The target is a TIGR04255 family protein from Thalassospira.

Target sequence: MPLPSKLKEDCIVEALLELRFQSNELPEVIMAKIVDGLGVENFSRQQLPIADVPWTIRQQDPNLKHQPTVVFISENNKVQFKVGPSVLSVHNVGEYAGWENISKVFADAAKLVCTKIQSKIERCGLRYVNIVNPQQHYIENFSDLNVSVVINGNTQNPPLNVNYMLRSDGTAVVVRACSPEFVTPRLPEGSTAFIDIDVSTTDNGHTENSETVVKWLETAHDFEKKEFFKLLPAAAIEKLAVYD

Starting nanobody (VHH), numbered sequentially along the chain: QVQLVESGGGVVQPGRSLRLSCAASGSFTVILLMGWYRQAPGKQRELVASIHSFKDKTNYADSVKGRFTISRDNSKNTMYLQMNSLKPEDTAVYYCYAKAFRSDGGGEAEPLDYWGQGTQVTVSS

A model of the two together, with the target as the first chain:
Amino acid sequence: MPLPSKLKEDCIVEALLELRFQSNELPEVIMAKIVDGLGVENFSRQQLPIADVPWTIRQQDPNLKHQPTVVFISENNKVQFKVGPSVLSVHNVGEYAGWENISKVFADAAKLVCTKIQSKIERCGLRYVNIVNPQQHYIENFSDLNVSVVINGNTQNPPLNVNYMLRSDGTAVVVRACSPEFVTPRLPEGSTAFIDIDVSTTDNGHTENSETVVKWLETAHDFEKKEFFKLLPAAAIEKLAVYD
Amino acid sequence: QVQLVESGGGVVQPGRSLRLSCAASGSFTVILLMGWYRQAPGKQRELVASIHSFKDKTNYADSVKGRFTISRDNSKNTMYLQMNSLKPEDTAVYYCYAKAFRSDGGGEAEPLDYWGQGTQVTVSS
Repeated sequence: MPLPSKLKEDCIVEALLELRFQSNELPEVIMAKIVDGLGVENFSRQQLPIADVPWTIRQQDPNLKHQPTVVFISENNKVQFKVGPSVLSVHNVGEYAGWENISKVFADAAKLVCTKIQSKIERCGLRYVNIVNPQQHYIENFSDLNVSVVINGNTQNPPLNVNYMLRSDGTAVVVRACSPEFVTPRLPEGSTAFIDIDVSTTDNGHTENSETVVKWLETAHDFEKKEFFKLLPAAAIEKLAVYD
Repeated sequence: QVQLVESGGGVVQPGRSLRLSCAASGSFTVILLMGWYRQAPGKQRELVASIHSFKDKTNYADSVKGRFTISRDNSKNTMYLQMNSLKPEDTAVYYCYAKAFRSDGGGEAEPLDYWGQGTQVTVSS
């Protein structure tokens, strides 16, 4: 059976591409080239507090060097660009615009990094954040998901926080499915589960140039869809699925 | 996590001096700012002085300007508050404060606030 093309009631609250890269260019030159290439004249700009930490310090810490220092936010607050000297991420927040639309923006971001900066992309990540509830998605509680935790023959009851990884062909898929009690900030009232699927490259065969990144993005999206629909119960899929 | 340990409090007569010290320790953190707050009985906690790690910037409460000096020794990861010309109204519990980023991963970096346990300063005749 082919996967649905979409759901009648969308679960997605955020979809994003993160590009991590290395460059020998000066950080201020990198930032200027990215911002110019993004075309954010009508976006509001917010400097993040971590920008007060010098690049020389951030660069030395693997957990800090890929943190963005500035966010650009569209007028409708549905598109955000997060930019740092070694990172560019593109976010669809709120109402999901659909793969046809967001994949074009993601491809443009990959091309920008590969062609306007003396850079090497080290990692790409495609991440989808989903929230479900009874009224829209027919998920009455976490146990309705196709997720079971069995310890010593006993199925564990919610609340649960389940995190697992799949690896294939230079790609890792990290899936987190959890009860609302484990999510900060607090989910909307009535939410019954949080599903976070993060697909990333694990070798450089997928990051050689913008063309290989774009090819990988299609594969990553297919992985994300496959893993997401594995978690939804058949009854919910039957009620919600839209096929082309 | 950042751990903050104060020292140097005590009882002194008006017009005398004290030096408070705060040693910061912890892994997976980058300290953006350190400072001293104080709280007298029945009053709200107030900023006394702060010093930025990466900007040339210090701040002082008006009530202590010219009398108190905040400084850092980065080699010892220690912050000091030199308190001169002490007055009875300086009597309070003094808390070391730090704003720091944790560098242990997970999403967007957010600064967190850290507090010491406090050290008592009493200025009385």

All structures and binding effects described here were inferred by computation, and none was observed in an experiment.

The first candidate carried the binder mutations T29→N, D104→V and G106→R, and it came out ahead of the starting design in the prediction. Neither T29 in CDR1 nor G106 in CDR3 had held a lasting contact. N29 now hydrogen-bonded to target D61 and rested against target L64. R106 formed salt bridges with the target's strand residues D196 and D198, although it also lay against the like-charged target R127. V104 gave up a faint contact with target N63, and binder S103 lost its backbone hydrogen bond to that residue. The new polar pairings plausibly outweighed these losses, but the credit could not be divided among the mutations. All three were kept, and this candidate became the incumbent, the best design so far.

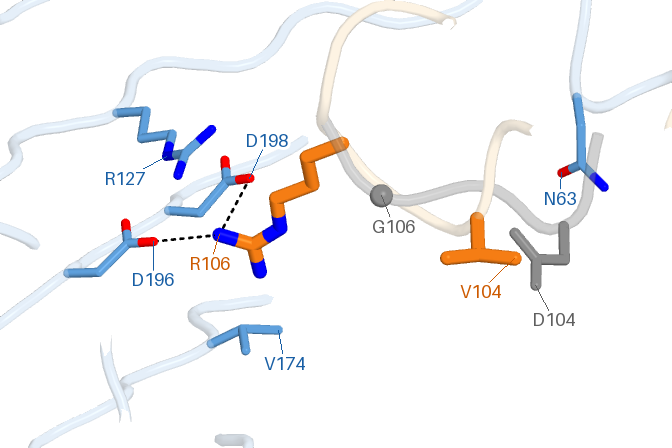
G106→R and D104→V near target N63, R127, D196 and D198, with old side chains in gray, new ones in orange and target residues in blue. Here and below, any dashes link polar atoms that lie close in one sampled model; the text counts only contacts that most of the models share.

The next candidate made a single CDR3 mutation, F101→W, and predicted affinity fell sharply. F101 had lain against target P49, I50 and V53, a nonpolar patch well suited to a phenyl ring. With tryptophan, the binder could not be placed reliably on the target. The larger ring may have fitted poorly, but there were no dependable contacts with which to check that idea. F101 was retained.

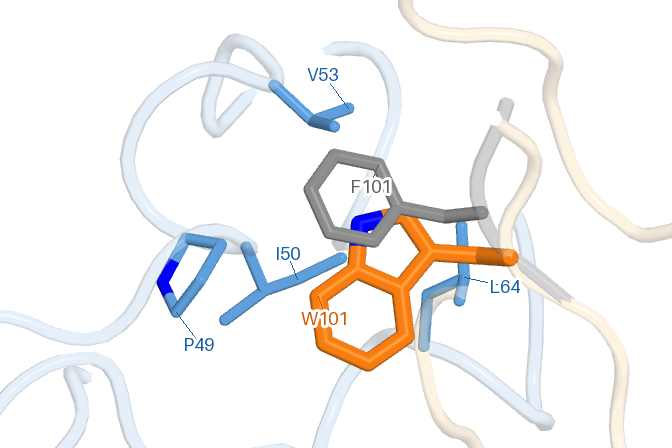
F101→W with target P49, I50, V53 and L64.

With K55→I, S103→T and R106→Y, the design came out behind the incumbent in the prediction. Binder K55, in CDR2, had formed a salt bridge with target D52, which isoleucine only grazed. Y106 gave up the salt bridges to target D196 and D198 and merely brushed target R20. T103 sat more closely against target N63 than serine had. The likeliest reading was that this added contact could not repay the removal of positive charges from acidic partners. The mutations were dropped.

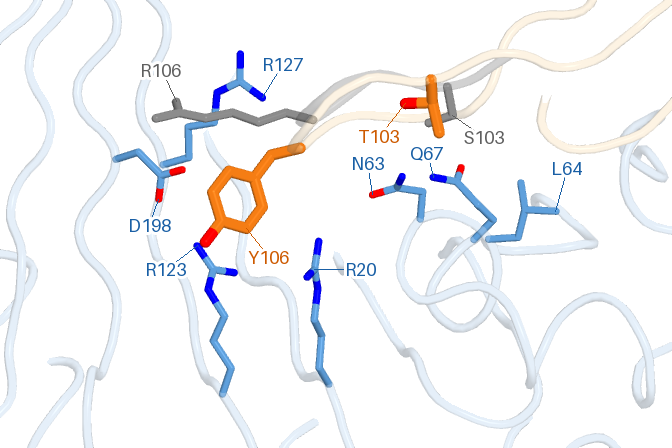
R106→Y and S103→T among target R20, N63, Q67, R127 and D198.

R106→W, made alone, lowered predicted affinity. Tryptophan found no stable partner, whereas arginine had lain along target R127 and paired with target D196 and D198. This candidate isolated position 106 and suggested that bulk there was no substitute for a positive group able to reach the aspartates. The incumbent kept its arginine.

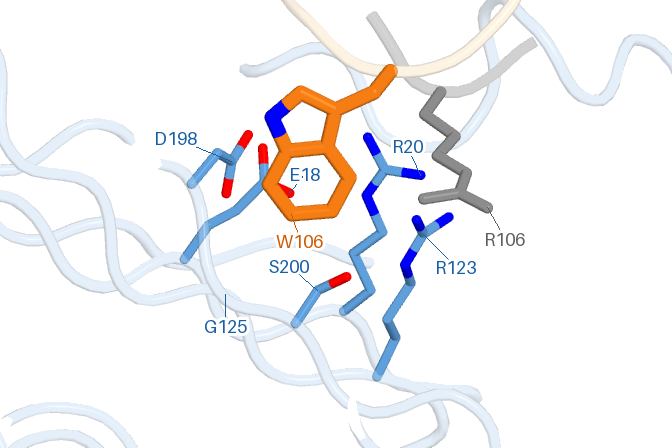
R106→W near target E18, R20, R123 and D198, with the old binder laid onto the new pose.

Further along CDR3, E108→W also came out behind in the prediction. The glutamate had lain against target K82 and formed a salt bridge with it, while the tryptophan leaned on target P68 instead. A nonpolar contact was apparently a poor exchange for a charge pair, and the mutation was discarded.

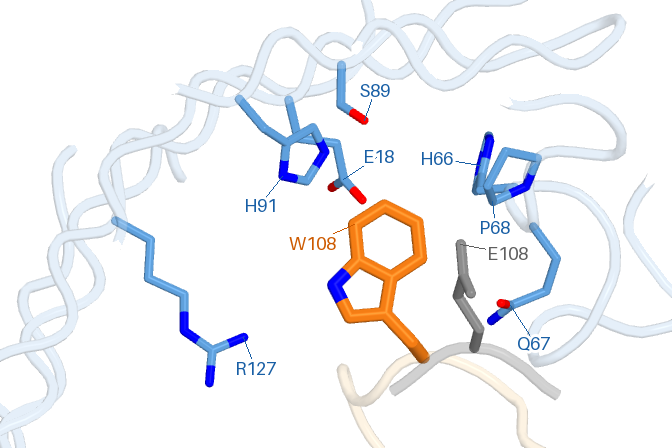
E108→W with target E18, H66, Q67 and P68.

The next candidate carried E108→R, and predicted affinity rose. Arginine also left target K82, but it formed salt bridges with target E18 and D198. It did so close to target R20, R123 and R127, so the acidic partners seemed to compensate for some repulsion. Together with the tryptophan result, this suggested that the K82 pairing was dispensable if other charge pairs replaced it.

The surrounding contacts shifted as well. Binder L32 moved from target D52 to P49, binder S103 settled against target N63, and binder R106 gained a backbone hydrogen bond to target R20. Binder F101 and A109 lost their packing with target V53 and Q67, respectively. E108→R was carried forward in the new incumbent.

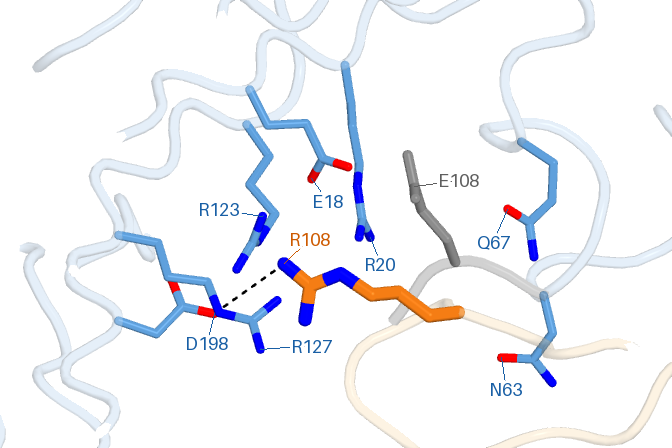
E108→R among target E18, R20, R123, R127 and D198, with the old binder laid onto the new pose.

A candidate combining L33→I, R102→K and P111→L came out ahead in the prediction. Binder positions 33 and 102 stayed clear of the target before and after. In CDR3, P111 had no lasting contact in the incumbent, whereas L111 reached target P49, whose nonpolar ring suits an aliphatic neighbor. CDR2 also engaged more fully: binder H52 hydrogen-bonded to target D52, and both H52 and binder F54 lay against that aspartate. Leucine offered the most direct explanation, although indirect effects of the other two mutations could not be excluded. All three entered the incumbent.

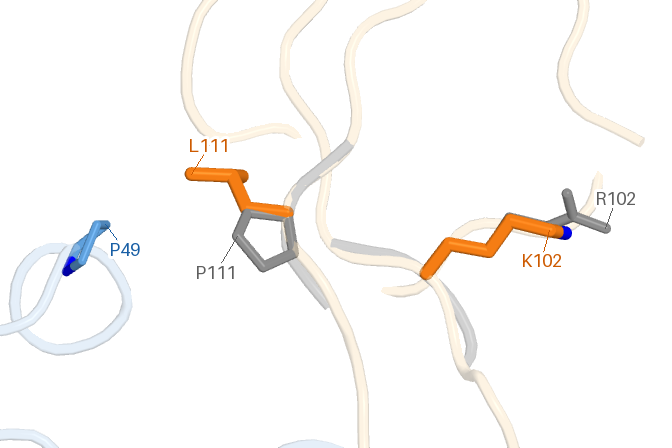
P111→L and R102→K, shown with target P49.

V30→A, S53→V and K57→T together left predicted affinity essentially unchanged. In CDR1, V30 had touched target V53 and L64, and the shorter alanine kept only V53. Binder F101 meanwhile regained contact with target V53, perhaps offsetting the loss. Binder positions 53 and 57, in CDR2, did not engage the target in either design. The incumbent stood.

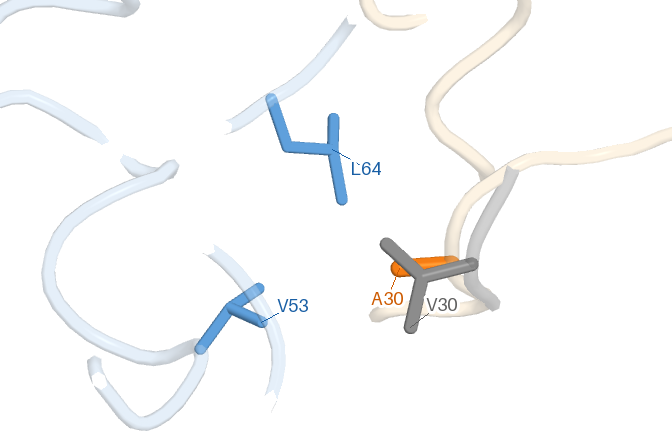
V30→A beside target V53 and L64.

Predicted affinity fell steeply for the candidate with L32→I, K55→R and F101→L. Binder I32 kept target P49 and added V53, and binder R55 preserved the salt bridge to target D52. Binder L101 still met target I50 and L64 but no longer reached P49, while binder N29 lost its packing against target D61. These modest changes did not fully explain so large a fall. Poorer coverage of the nonpolar patch may have contributed, but no mutation was isolated, and none was kept.

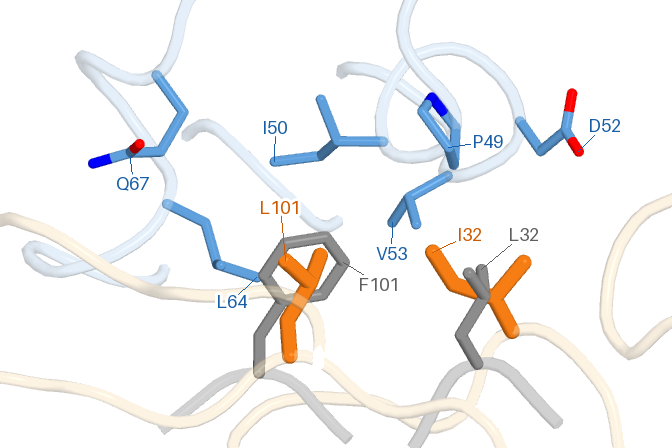
F101→L and L32→I with target P49, I50, D52, V53 and L64.

The combination of L32→I, F101→W and R106→K finished far behind the incumbent in the prediction. This time I32 left target P49 and only skimmed target V53. W101 touched target P49, I50 and L64, just as phenylalanine had, so tryptophan could be accommodated in this model. K106 kept the backbone hydrogen bond to target R20 but lost the salt bridges to D196 and D198 and the contact with V174. Positive charge alone thus seemed insufficient, perhaps because lysine lacks the reach and broad hydrogen-bonding group of arginine. Binder H52 also lost its hydrogen bond to target D52, and binder F54 and K55 no longer lay against it. The candidate was set aside.

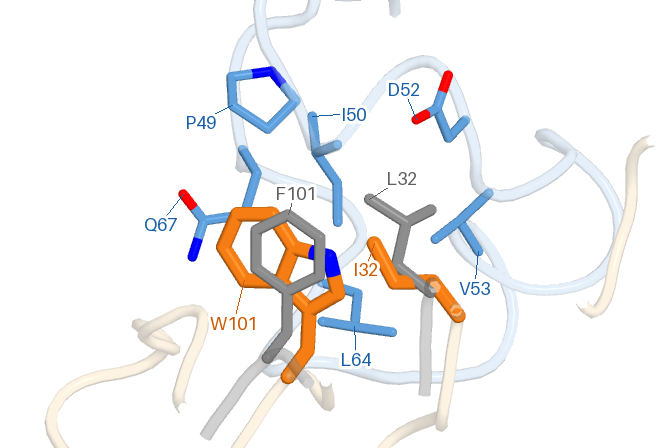
F101→W and L32→I with target P49, I50, D52, V53 and L64.

L32→A, G107→D and E110→Q brought a large fall in predicted affinity. Binder A32 no longer reached target P49. Binder G107 had passed lightly by target R20, P62 and N63, whereas aspartate held no contact, and binder position 110 remained unengaged. Although binder F101 gained target V53, binder H52 and F54 lost their hold on target D52. Shortening residue 32 may have loosened this region, or replacing the flexible glycine may have altered CDR3. The incumbent was unchanged.

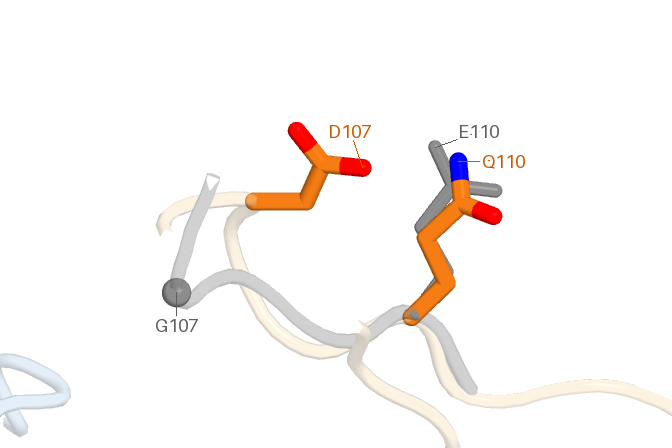
G107→D and E110→Q, with the old binder laid onto the new pose and no target residue near enough to draw.

A candidate with N29→V, L32→F and L111→W came out far behind in the prediction, and its placement on the target was uncertain. In the incumbent, N29 had hydrogen-bonded to target D61 and touched target L64, while both leucines rested on target P49. Valine cannot form that side-chain hydrogen bond, and two aromatic rings might have crowded the proline, but these remained conjectures. None of the mutations was adopted.

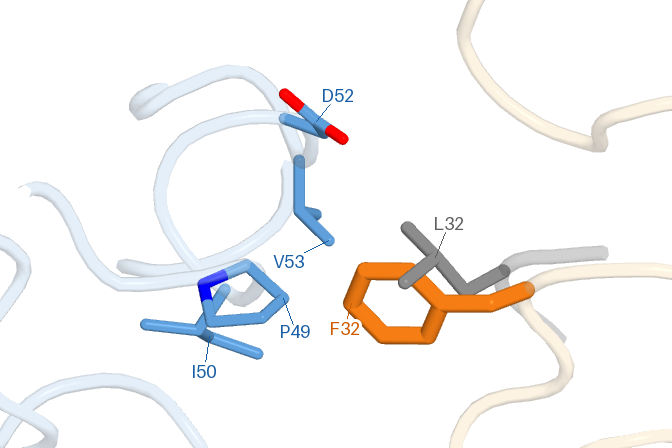
L32→F with target P49, I50, D52 and V53.

Made on its own, K57→T came out level with the incumbent in the prediction. Neither side chain engaged the target, and the loss of contact between binder R106 and target V174 had no evident cost. This agreed with the earlier candidate containing T57 and suggested a tolerant position. K57 stayed.

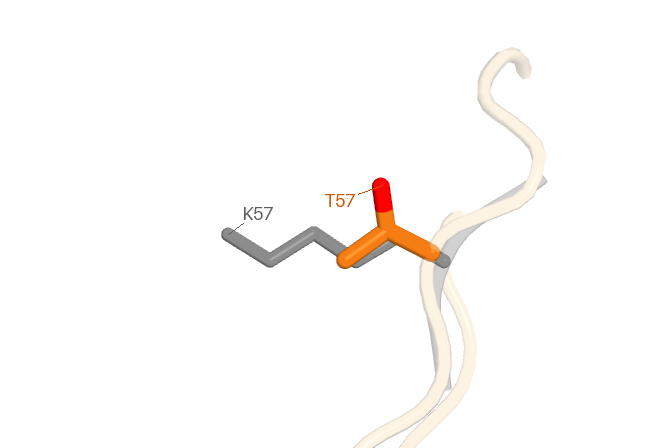
K57→T, with no target residue near enough to draw.

With L32→E, S103→I and G107→K, predicted affinity fell heavily, and no trustworthy arrangement of the complex emerged. Glutamate put a charge where binder L32 had met the nonpolar target P49. Isoleucine removed the hydroxyl of binder S103, which had hydrogen-bonded to target N63. Lysine added bulk and positive charge where binder G107 had passed near target R20. Any of these could have been responsible, and the incumbent was retained.

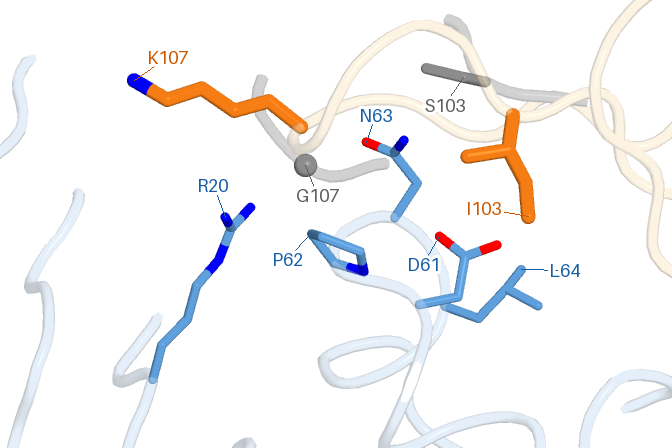
S103→I and G107→K near target R20, D61, P62 and N63, with the variant laid onto the earlier design's pose.

The best design overall therefore carried T29→N, L33→I, R102→K, D104→V, G106→R, E108→R and P111→L. It came out far ahead of the starting nanobody in the prediction, with a confidently modelled interface.

Final sequence: QVQLVESGGGVVQPGRSLRLSCAASGSFNVILIMGWYRQAPGKQRELVASIHSFKDKTNYADSVKGRFTISRDNSKNTMYLQMNSLKPEDTAVYYCYAKAFKSVGRGRAELLDYWGQGTQVTVSS

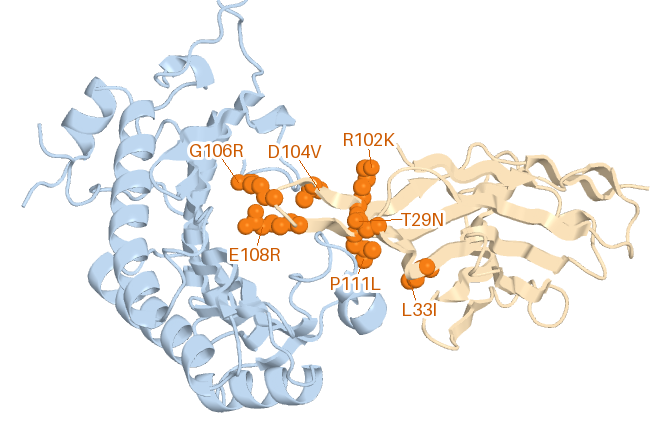
The final complex, with the target in pale blue, the binder in pale orange and side chains that differ from the start as orange spheres.

For this target, the predictions favored arginines at binder positions 106 and 108, reaching E18, D196 and D198 on the target's strands despite the basic residues nearby. They also favored nonpolar cover for target P49, I50, V53, P54, I57 and L64, supplied by binder V30, L32, F54, F101 and L111. Polar partners completed the modelled interface: binder H52 and K55 for target D52, N29 for target D61, S103 for target N63, and the backbone of A109 for target Q67.

The clearest mutations to avoid were tryptophans at binder positions 101, 106 and 108, each of which lowered predicted affinity by itself. Every candidate that replaced binder L32, K55 or G107 also fell behind, though always alongside other mutations, so the case for preserving them was less direct. Binder position 57 tolerated threonine, as did position 30 alanine within a combination. Overall, the predictions favored well-placed charge pairs and close nonpolar fit over added bulk.